Mutating a nanobody against a Myrtoideae ADP-ribosyl cyclase

The site on this Myrtoideae ADP-ribosyl cyclase/cyclic ADP-ribose hydrolase posed a problem of shape: a nanobody had to cover a largely nonpolar stretch of helix and strand, where few polar groups could hold it in register. Structures and binding effects alike came from prediction, so they are presumably fair guesses, but none was measured.

Target sequence: MANSQYQVFLNFRGPDTHYAFTDHLYHGLKDVGVRVFRDDKELPEGEKFGGNLLSAIDNSMIYIPIFSQTYASSIWCLRELAHIVENVSRSNGRKSILPIFFNVEPEDVKLRTSLYKDALLERENKFSGEVEKWREALAEVGKILGWNVKRDQ

Starting nanobody: QVQLQESGGGLVQAGGSLRLSCAASGTNYIFLFMGWYRQAPGKEREFVATIFWNGITDYADSVKGRFTISRDNAKNTVYLQMNSLKPEDTAVYYCAVLFFSRDTYYMAKPYWGQGTQVTVSS

Co-folded model of the target and the binder:
Amino acid sequence: MANSQYQVFLNFRGPDTHYAFTDHLYHGLKDVGVRVFRDDKELPEGEKFGGNLLSAIDNSMIYIPIFSQTYASSIWCLRELAHIVENVSRSNGRKSILPIFFNVEPEDVKLRTSLYKDALLERENKFSGEVEKWREALAEVGKILGWNVKRDQ
Amino acid sequence: QVQLQESGGGLVQAGGSLRLSCAASGTNYIFLFMGWYRQAPGKEREFVATIFWNGITDYADSVKGRFTISRDNAKNTVYLQMNSLKPEDTAVYYCAVLFFSRDTYYMAKPYWGQGTQVTVSS
């Protein structure tokens, strides 16, 4: 990977995971010397997807989407995921997706239950051109062998 | 608690091979990340190879094609097969792991081994 700025890119919904799981994962990765990107700011829905965020995705090797209860309600998580899937598909095996299912099941991500499916339906009128790409990305990533994490209490 | 036991280091002639092992003790946990790093005298610790729980690997350019990382999930053990060794591979090799401990729920606890010496003579 020429110009690889990061080894790992974390894709997550801050409100679901920020102070517990994602924070521990981020610092755990940093403590073992992994160059990891974490953008924990939510942008307004009208804000343009691009710039430094696209560059960070393009210049990463391993992508860790952390799927959580309200992940699919974030258009930024979904836009990042779609861009990640494009990066991996063009990488000839040099980039990889390692999904984490945090208090959700792969079936939720694959749109086999209402959890993510209903969230996308709520977005369909406003984001119709993008929603199909988001469905395809979720379905593709939900098939990947990943890590199931359950939070008690 | 997670404990690491590294083994397999030693003295070898250039062109030779060694196999390093790192066995992690700890029940009810899967390695999220396991990696090998090395530090030569007077130098900073450098990345050598890593493997994630689903088998995805990465290697430093200096070892690509010569070293192979692998893991046995049933034994919680990671291996580094080092072939075609060169004097510049001489270093202390450290295993690093990232676990989620059930006792400290949501905590990723990075842990480093104590190191094993690899010396490659010319």

Numbering runs sequentially along each chain, without an antibody scheme. Target residues are marked as such; all others are the nanobody's. Each design was built from, and compared with, the best design so far.

Design 1 combined Phe100→Glu, Tyr106→Phe and Pro110→Leu in CDR3. Phe100 had touched target Phe21 and Trp147, Tyr106 target Ala20 and His24, and Pro110 target Gly28, Asp31 and Val32. Predicted binding was weaker, with no reliable pose. Placing a charge between aromatic rings was a plausible cost.

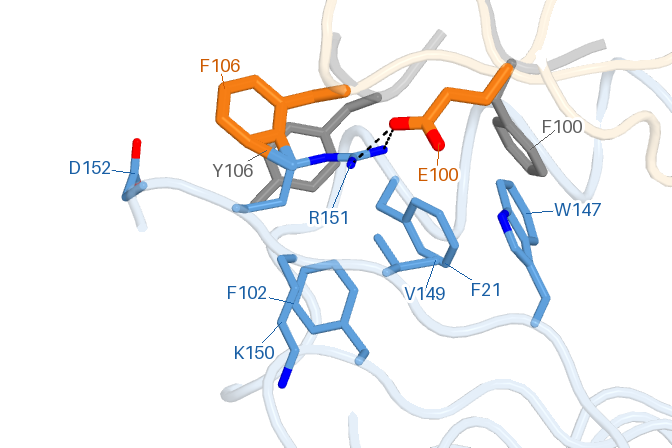
Tyr106→Phe and Phe100→Glu near target Phe21, Trp147 and Val149, with old side chains gray, new ones orange and target residues blue. Throughout, dashed lines are the polar contacts of just the one model drawn; the text follows the consensus of the predictions, so the two can differ.

Design 2 made Ala96→Asp, Leu98→Tyr and Tyr106→Met. Ala96 had grazed target Val32, Leu98 had rested on target Gly28 and Leu29, and Tyr106 on target Ala20 and His24. It was predicted to bind more weakly and could not be placed confidently. Tyrosine may have crowded the helix.

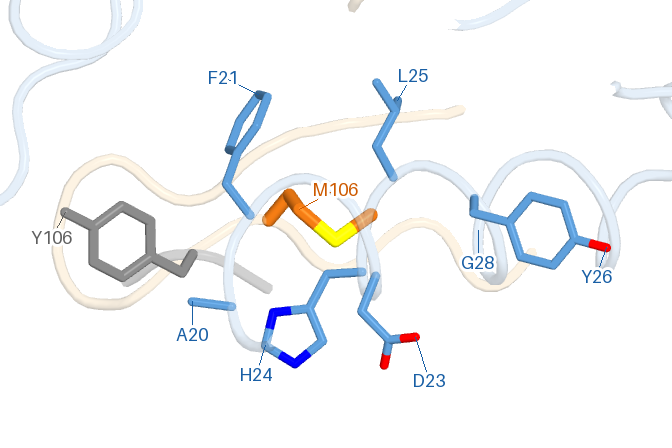
Tyr106→Met, overlaid on the earlier pose, near target Ala20 and His24.

Design 3 carried Trp53→Phe in CDR2, Thr104→Arg and Pro110→Ser. Trp53 had covered target Leu98 and Trp147, Thr104 had no steady partner, and Pro110 lay against the helix at target Gly28. Predicted binding was stronger, and all three mutations were kept. Phe53 retained target Trp147, Arg104 stayed free and Ser110 only brushed target Val32. Elsewhere, Leu32, Ile56 and Tyr106 gained target Trp147, Ile62 and Val149 respectively, suggesting that the loops had resettled.

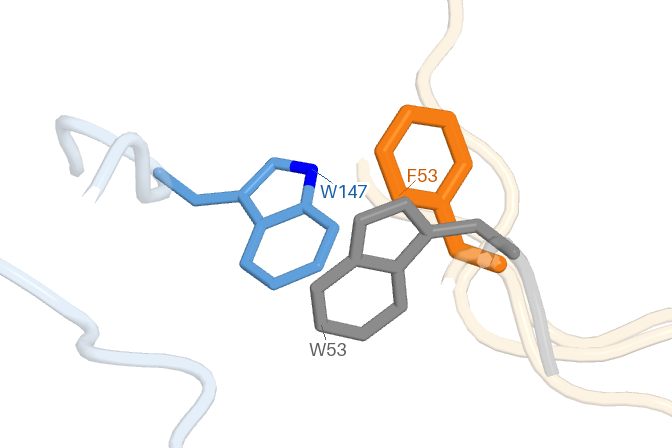
Trp53→Phe beside target Trp147, with the old binder overlaid on the new pose.

Design 4 changed CDR2 through Phe53→Met, Ile56→Glu and Asp58→Leu. Phe53 had contacted target Trp147 and Ile56 target Ile62 and Ser96, while Asp58 had hydrogen-bonded to target Gln7 and paired with target Arg35. The variant was predicted to bind more weakly. Met53 added target Leu98, Glu56 kept the same neighbours, and Leu58 lay on target Gln7, Met61 and Ile62. This packing perhaps failed to repay the lost polar bonds.

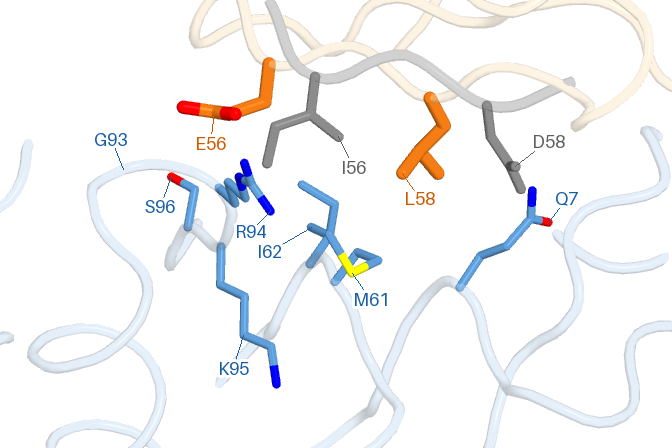
Asp58→Leu and Ile56→Glu near target Gln7, Met61, Ile62 and Ser96.

Design 5 introduced Phe100→Ile, Met107→Gly and Lys109→Arg. Phe100 had sat among target Phe21, Leu25 and Trp147, Met107 had skimmed target His24, and Lys109 lacked a steady contact. Predicted binding was about unchanged, so the mutations were dropped. Ile100 met target Ile100 and Trp147, Gly107 grazed target Phe21, and Arg109 remained free. An aliphatic group could apparently stand in for the ring.

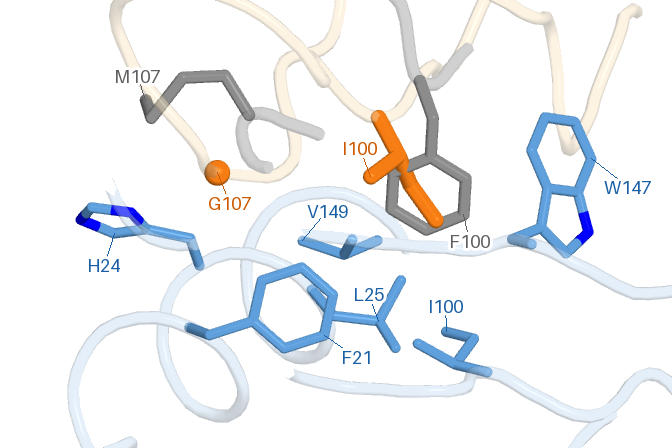
Phe100→Ile and Met107→Gly near target Phe21, His24, Ile100 and Trp147.

Design 6 made Phe33→Ile, Phe52→Leu and Phe100→Leu, one in each CDR. The rings had covered target Val32 and Val34, target Val8 and Ile62, and target Phe21, Leu25 and Trp147 respectively. Predicted binding was much weaker, and no dependable pose emerged. Shrinking three side chains together probably left too much surface uncovered.

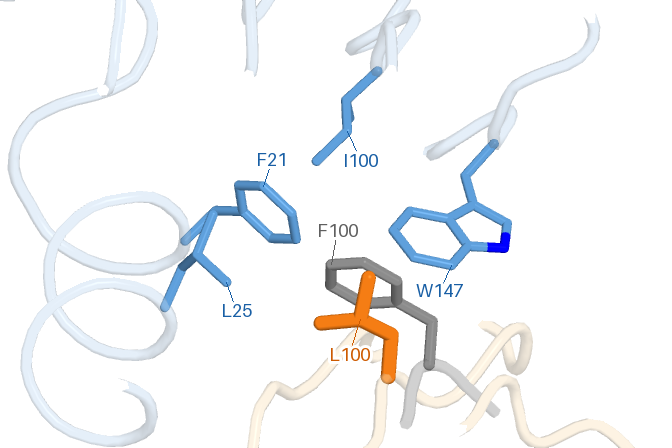
Phe100→Leu among target Phe21, Leu25, Ile100 and Trp147.

Design 7 joined Leu32→Pro, Phe53→Tyr and Phe100→Leu. All three original residues had touched target Trp147. Predicted binding stayed about level, and nothing was kept. In a shifted pose, all three still reached that tryptophan, and Tyr29 gained a hydrogen bond to it. Leu100 was thus tolerable here, which cast suspicion on positions 33 and 52 in design 6.

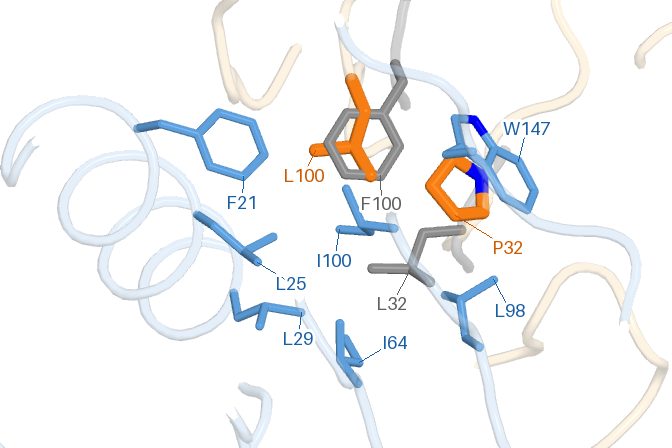
Phe100→Leu and Leu32→Pro near target Leu29, Ile64 and Trp147.

Design 8 brought Phe53→Gly, Ile56→Arg and Leu98→Tyr, replacing contacts with target Trp147, target Ile62 and Ser96, and target Gly28 and Leu29 respectively. It was predicted to bind more weakly, its placement uncertain. Either losing the ring at 53 or adding bulk at 98 could have contributed.

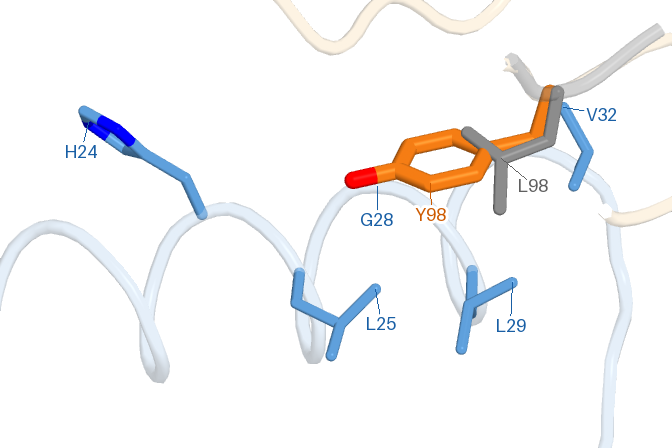
Leu98→Tyr facing target Gly28, Leu29 and Val32.

Design 9 combined Leu98→Trp, Tyr106→Gln and Ser110→Lys. Leu98 had lain on target Gly28 and Leu29, Tyr106 on target Val149, and Ser110 just within reach of target Val32. Predicted binding was far weaker, without a trustworthy pose. A helical glycine lets a partner's backbone come close, probably leaving little room for tryptophan.

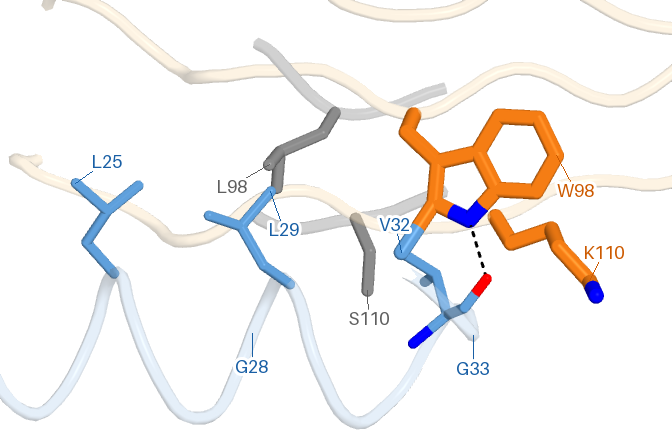
Leu98→Trp and Ser110→Lys near target Gly28, Leu29 and Val32.

Design 10 carried Asn54→Asp, Phe100→Tyr and Ala108→Asp. Asn54 had hydrogen-bonded to target Ser96, Phe100 had occupied the patch around target Leu25, and Ala108 had grazed that leucine. It was predicted to bind much more weakly and found no settled pose. A hydroxyl and a carboxylate were likely costly to bury there.

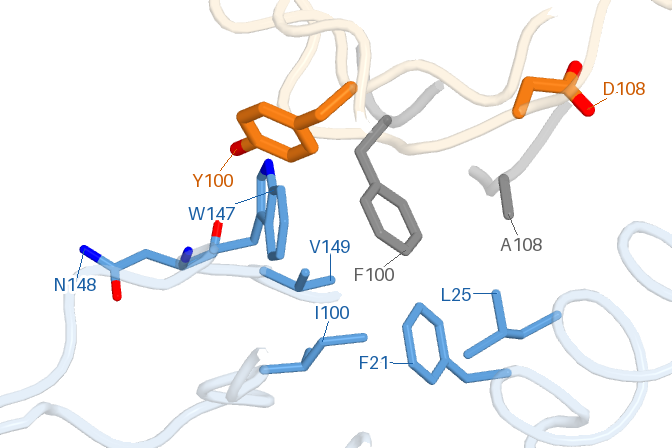
Phe100→Tyr and Ala108→Asp, overlaid on the earlier pose, near target Phe21, Leu25 and Trp147.

Design 11 made Phe31→Leu, Ile56→Lys and Leu98→Pro. Phe31 had brushed target Trp147, Ile56 had met target Ile62 and Ser96, and Leu98 target Gly28 and Leu29. Predicted binding was much weaker, with the pose unresolved. Proline may have distorted the base of CDR3.

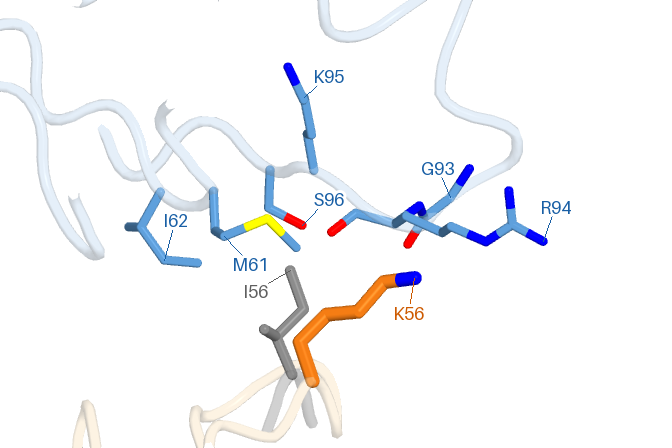
Ile56→Lys, overlaid on the earlier pose, near target Ile62, Arg94 and Ser96.

Design 12 introduced Phe33→Tyr, Asn54→Glu and Tyr106→Leu, whose predecessors had engaged target Val32 and Val34, target Ser96 and target Val149 respectively. Predicted binding was weaker, and no convincing pose formed. The two valines possibly left no place for a hydroxyl.

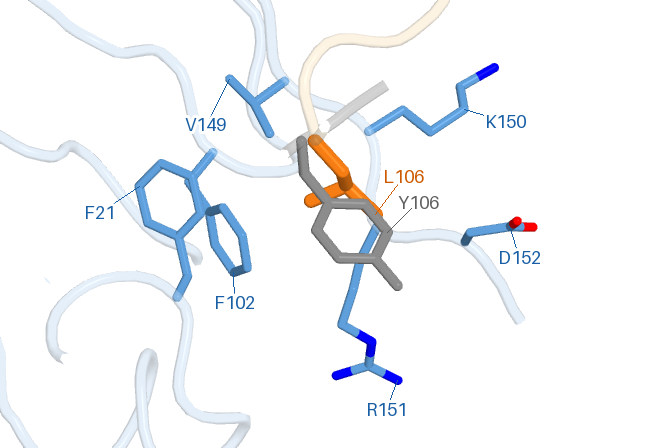
Tyr106→Leu, overlaid on the earlier pose, near target Phe21 and Val149.

Design 13 combined Ile30→Phe in CDR1, Asn54→Asp and Tyr105→Ser. Ile30 had touched target Trp147 and Asn54 had bonded to target Ser96, while Tyr105 by now had no steady partner. It was predicted to bind much more tightly and became the best design so far. Phe30 spanned target Leu98 and Trp147, and Asp54 kept the serine bond. Ser105 hydrogen-bonded to target Trp147 and the backbone of target Asn148 and Lys150, while Arg102 also reached the tryptophan. Broader packing and a closer CDR3 may both have helped. Asp54 now seemed an unlikely culprit in design 10.

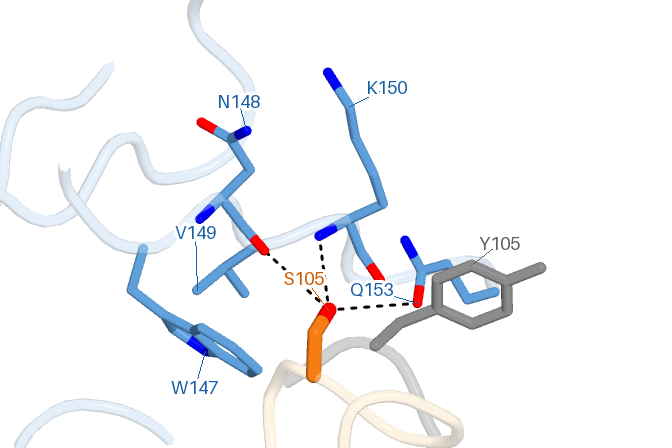
Tyr105→Ser beside target Trp147, Asn148 and Lys150.

Design 14 made Leu32→Ala, Phe33→Leu and Phe53→Tyr. Leu32 had skimmed target Leu29, Ile64 and Leu98, Phe33 had covered target Val32 and Val34, and Phe53 target Leu98. Predicted binding was far weaker, with no credible pose. Since Tyr53 had been tolerated before, the smaller CDR1 side chains were the likelier cause.

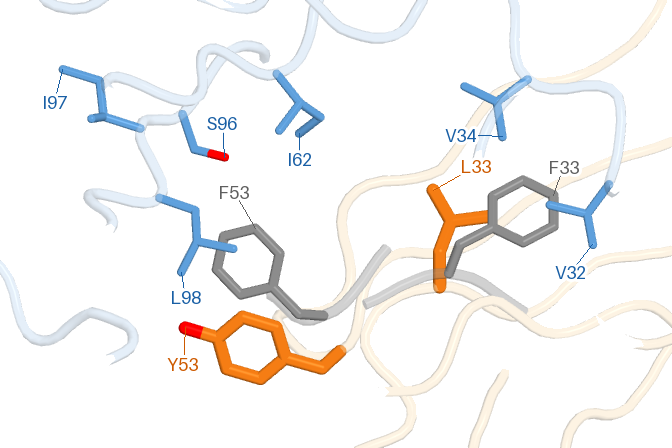
Phe53→Tyr and Phe33→Leu, overlaid on the earlier pose, near target Val32, Val34 and Leu98.

Design 15 carried Asp54→Asn, Ile56→Arg and Leu98→Val. Asp54 had bonded to target Ser96, Ile56 had lain along target Ile62 and Arg94 to Ser96, and Leu98 on target Gly28, Leu29 and Val32. It was predicted to bind more weakly. Asn54 and Val98 kept those partners, but Arg56 rested only on target Met61, and Asp58 lost its salt bridge. Removing an acid and adding a base near target Arg94 and Lys95 may have been unfavorable.

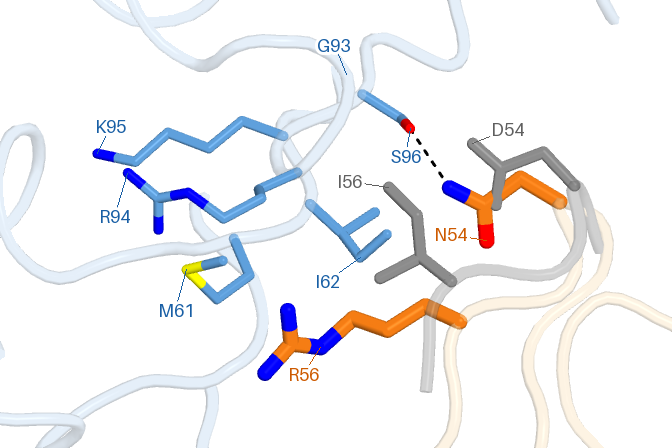
Ile56→Arg and Asp54→Asn near target Met61, Arg94, Lys95 and Ser96.

Design 16 combined Ile56→Arg, Thr57→Ala and Leu98→Val. Ile56 and Leu98 began with the same contacts as before, and Thr57 had grazed target Met61. Predicted binding was stronger, and all three were carried forward. Arg56 lay across target Met61 and Ile62 and hydrogen-bonded to the backbone of target Arg94. Val98 held target Leu29 and Val32, while Ala57 had no steady contact. The Asp58 salt bridge was lost here too, so the advantage over design 15 presumably came from keeping Asp54, adding Ala57, or both.

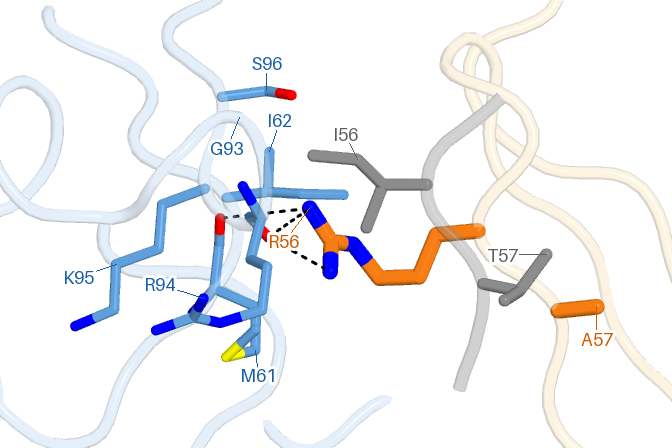
Ile56→Arg and Thr57→Ala near target Met61, Ile62 and Arg94.

Design 17 made Tyr29→Phe, Phe52→Tyr and Phe100→Tyr. Tyr29 had brushed target Trp147, Phe52 had covered target Val8, Val34 and Ile62, and Phe100 target Phe21, Leu25, Leu98, Ile100 and Trp147. It was predicted to bind much more weakly. Phe29 had no steady partner, Tyr52 traded the valines for a hydrogen bond to target Gln7, and Tyr100 touched only target Trp147 and Val149. The hydroxyls seemed to draw both rings out of their nonpolar seats.

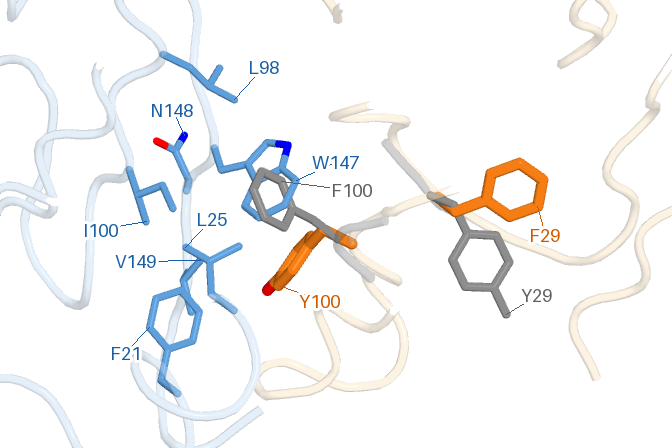
Phe100→Tyr and Tyr29→Phe near target Phe21, Leu25, Ile100 and Trp147.

Design 16 was the best overall, with a confidently modelled interface and predicted binding far stronger than at the start. It carried Ile30→Phe, Trp53→Phe, Asn54→Asp, Ile56→Arg, Thr57→Ala, Leu98→Val, Thr104→Arg, Tyr105→Ser and Pro110→Ser.

Final nanobody: QVQLQESGGGLVQAGGSLRLSCAASGTNYFFLFMGWYRQAPGKEREFVATIFFDGRADYADSVKGRFTISRDNAKNTVYLQMNSLKPEDTAVYYCAVVFFSRDRSYMAKSYWGQGTQVTVSS

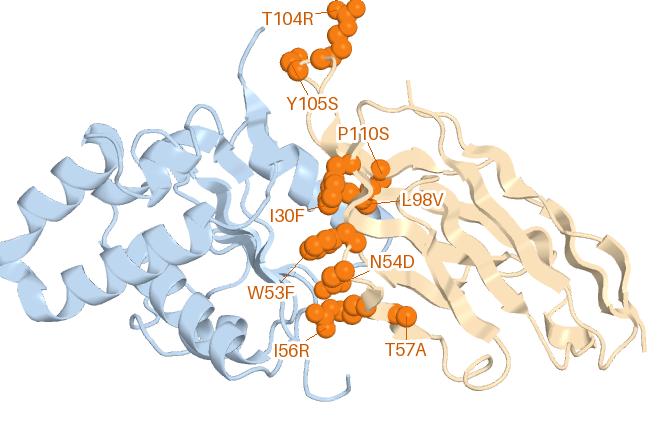
The final complex, with the target pale blue, the nanobody pale orange and the changed side chains as orange spheres.

The predictions favored a phenylalanine-rich centre: Phe30 on target Leu98 and Trp147, Phe33 on target Val32 and Val34, Phe52 and Phe53 around target Ile62, and Phe100 among target Phe21, Leu25 and Trp147, where isoleucine or leucine could also serve. Position 98 suited a modest aliphatic group against the helix. Polar groups fitted at the rim, with Asp54 on target Ser96, Arg56 on the backbone of target Arg94, and Ser110 and framework Trp112 on target Asp31. Serine at 105 accompanied the largest gain, although its bonds did not persist in the final model. Because mutations always came in threes, each preference remains an inference, but the predictions argued against replacing Phe33 or Phe52, placing a large ring or proline at 98, and burying a hydroxyl or charge at 100.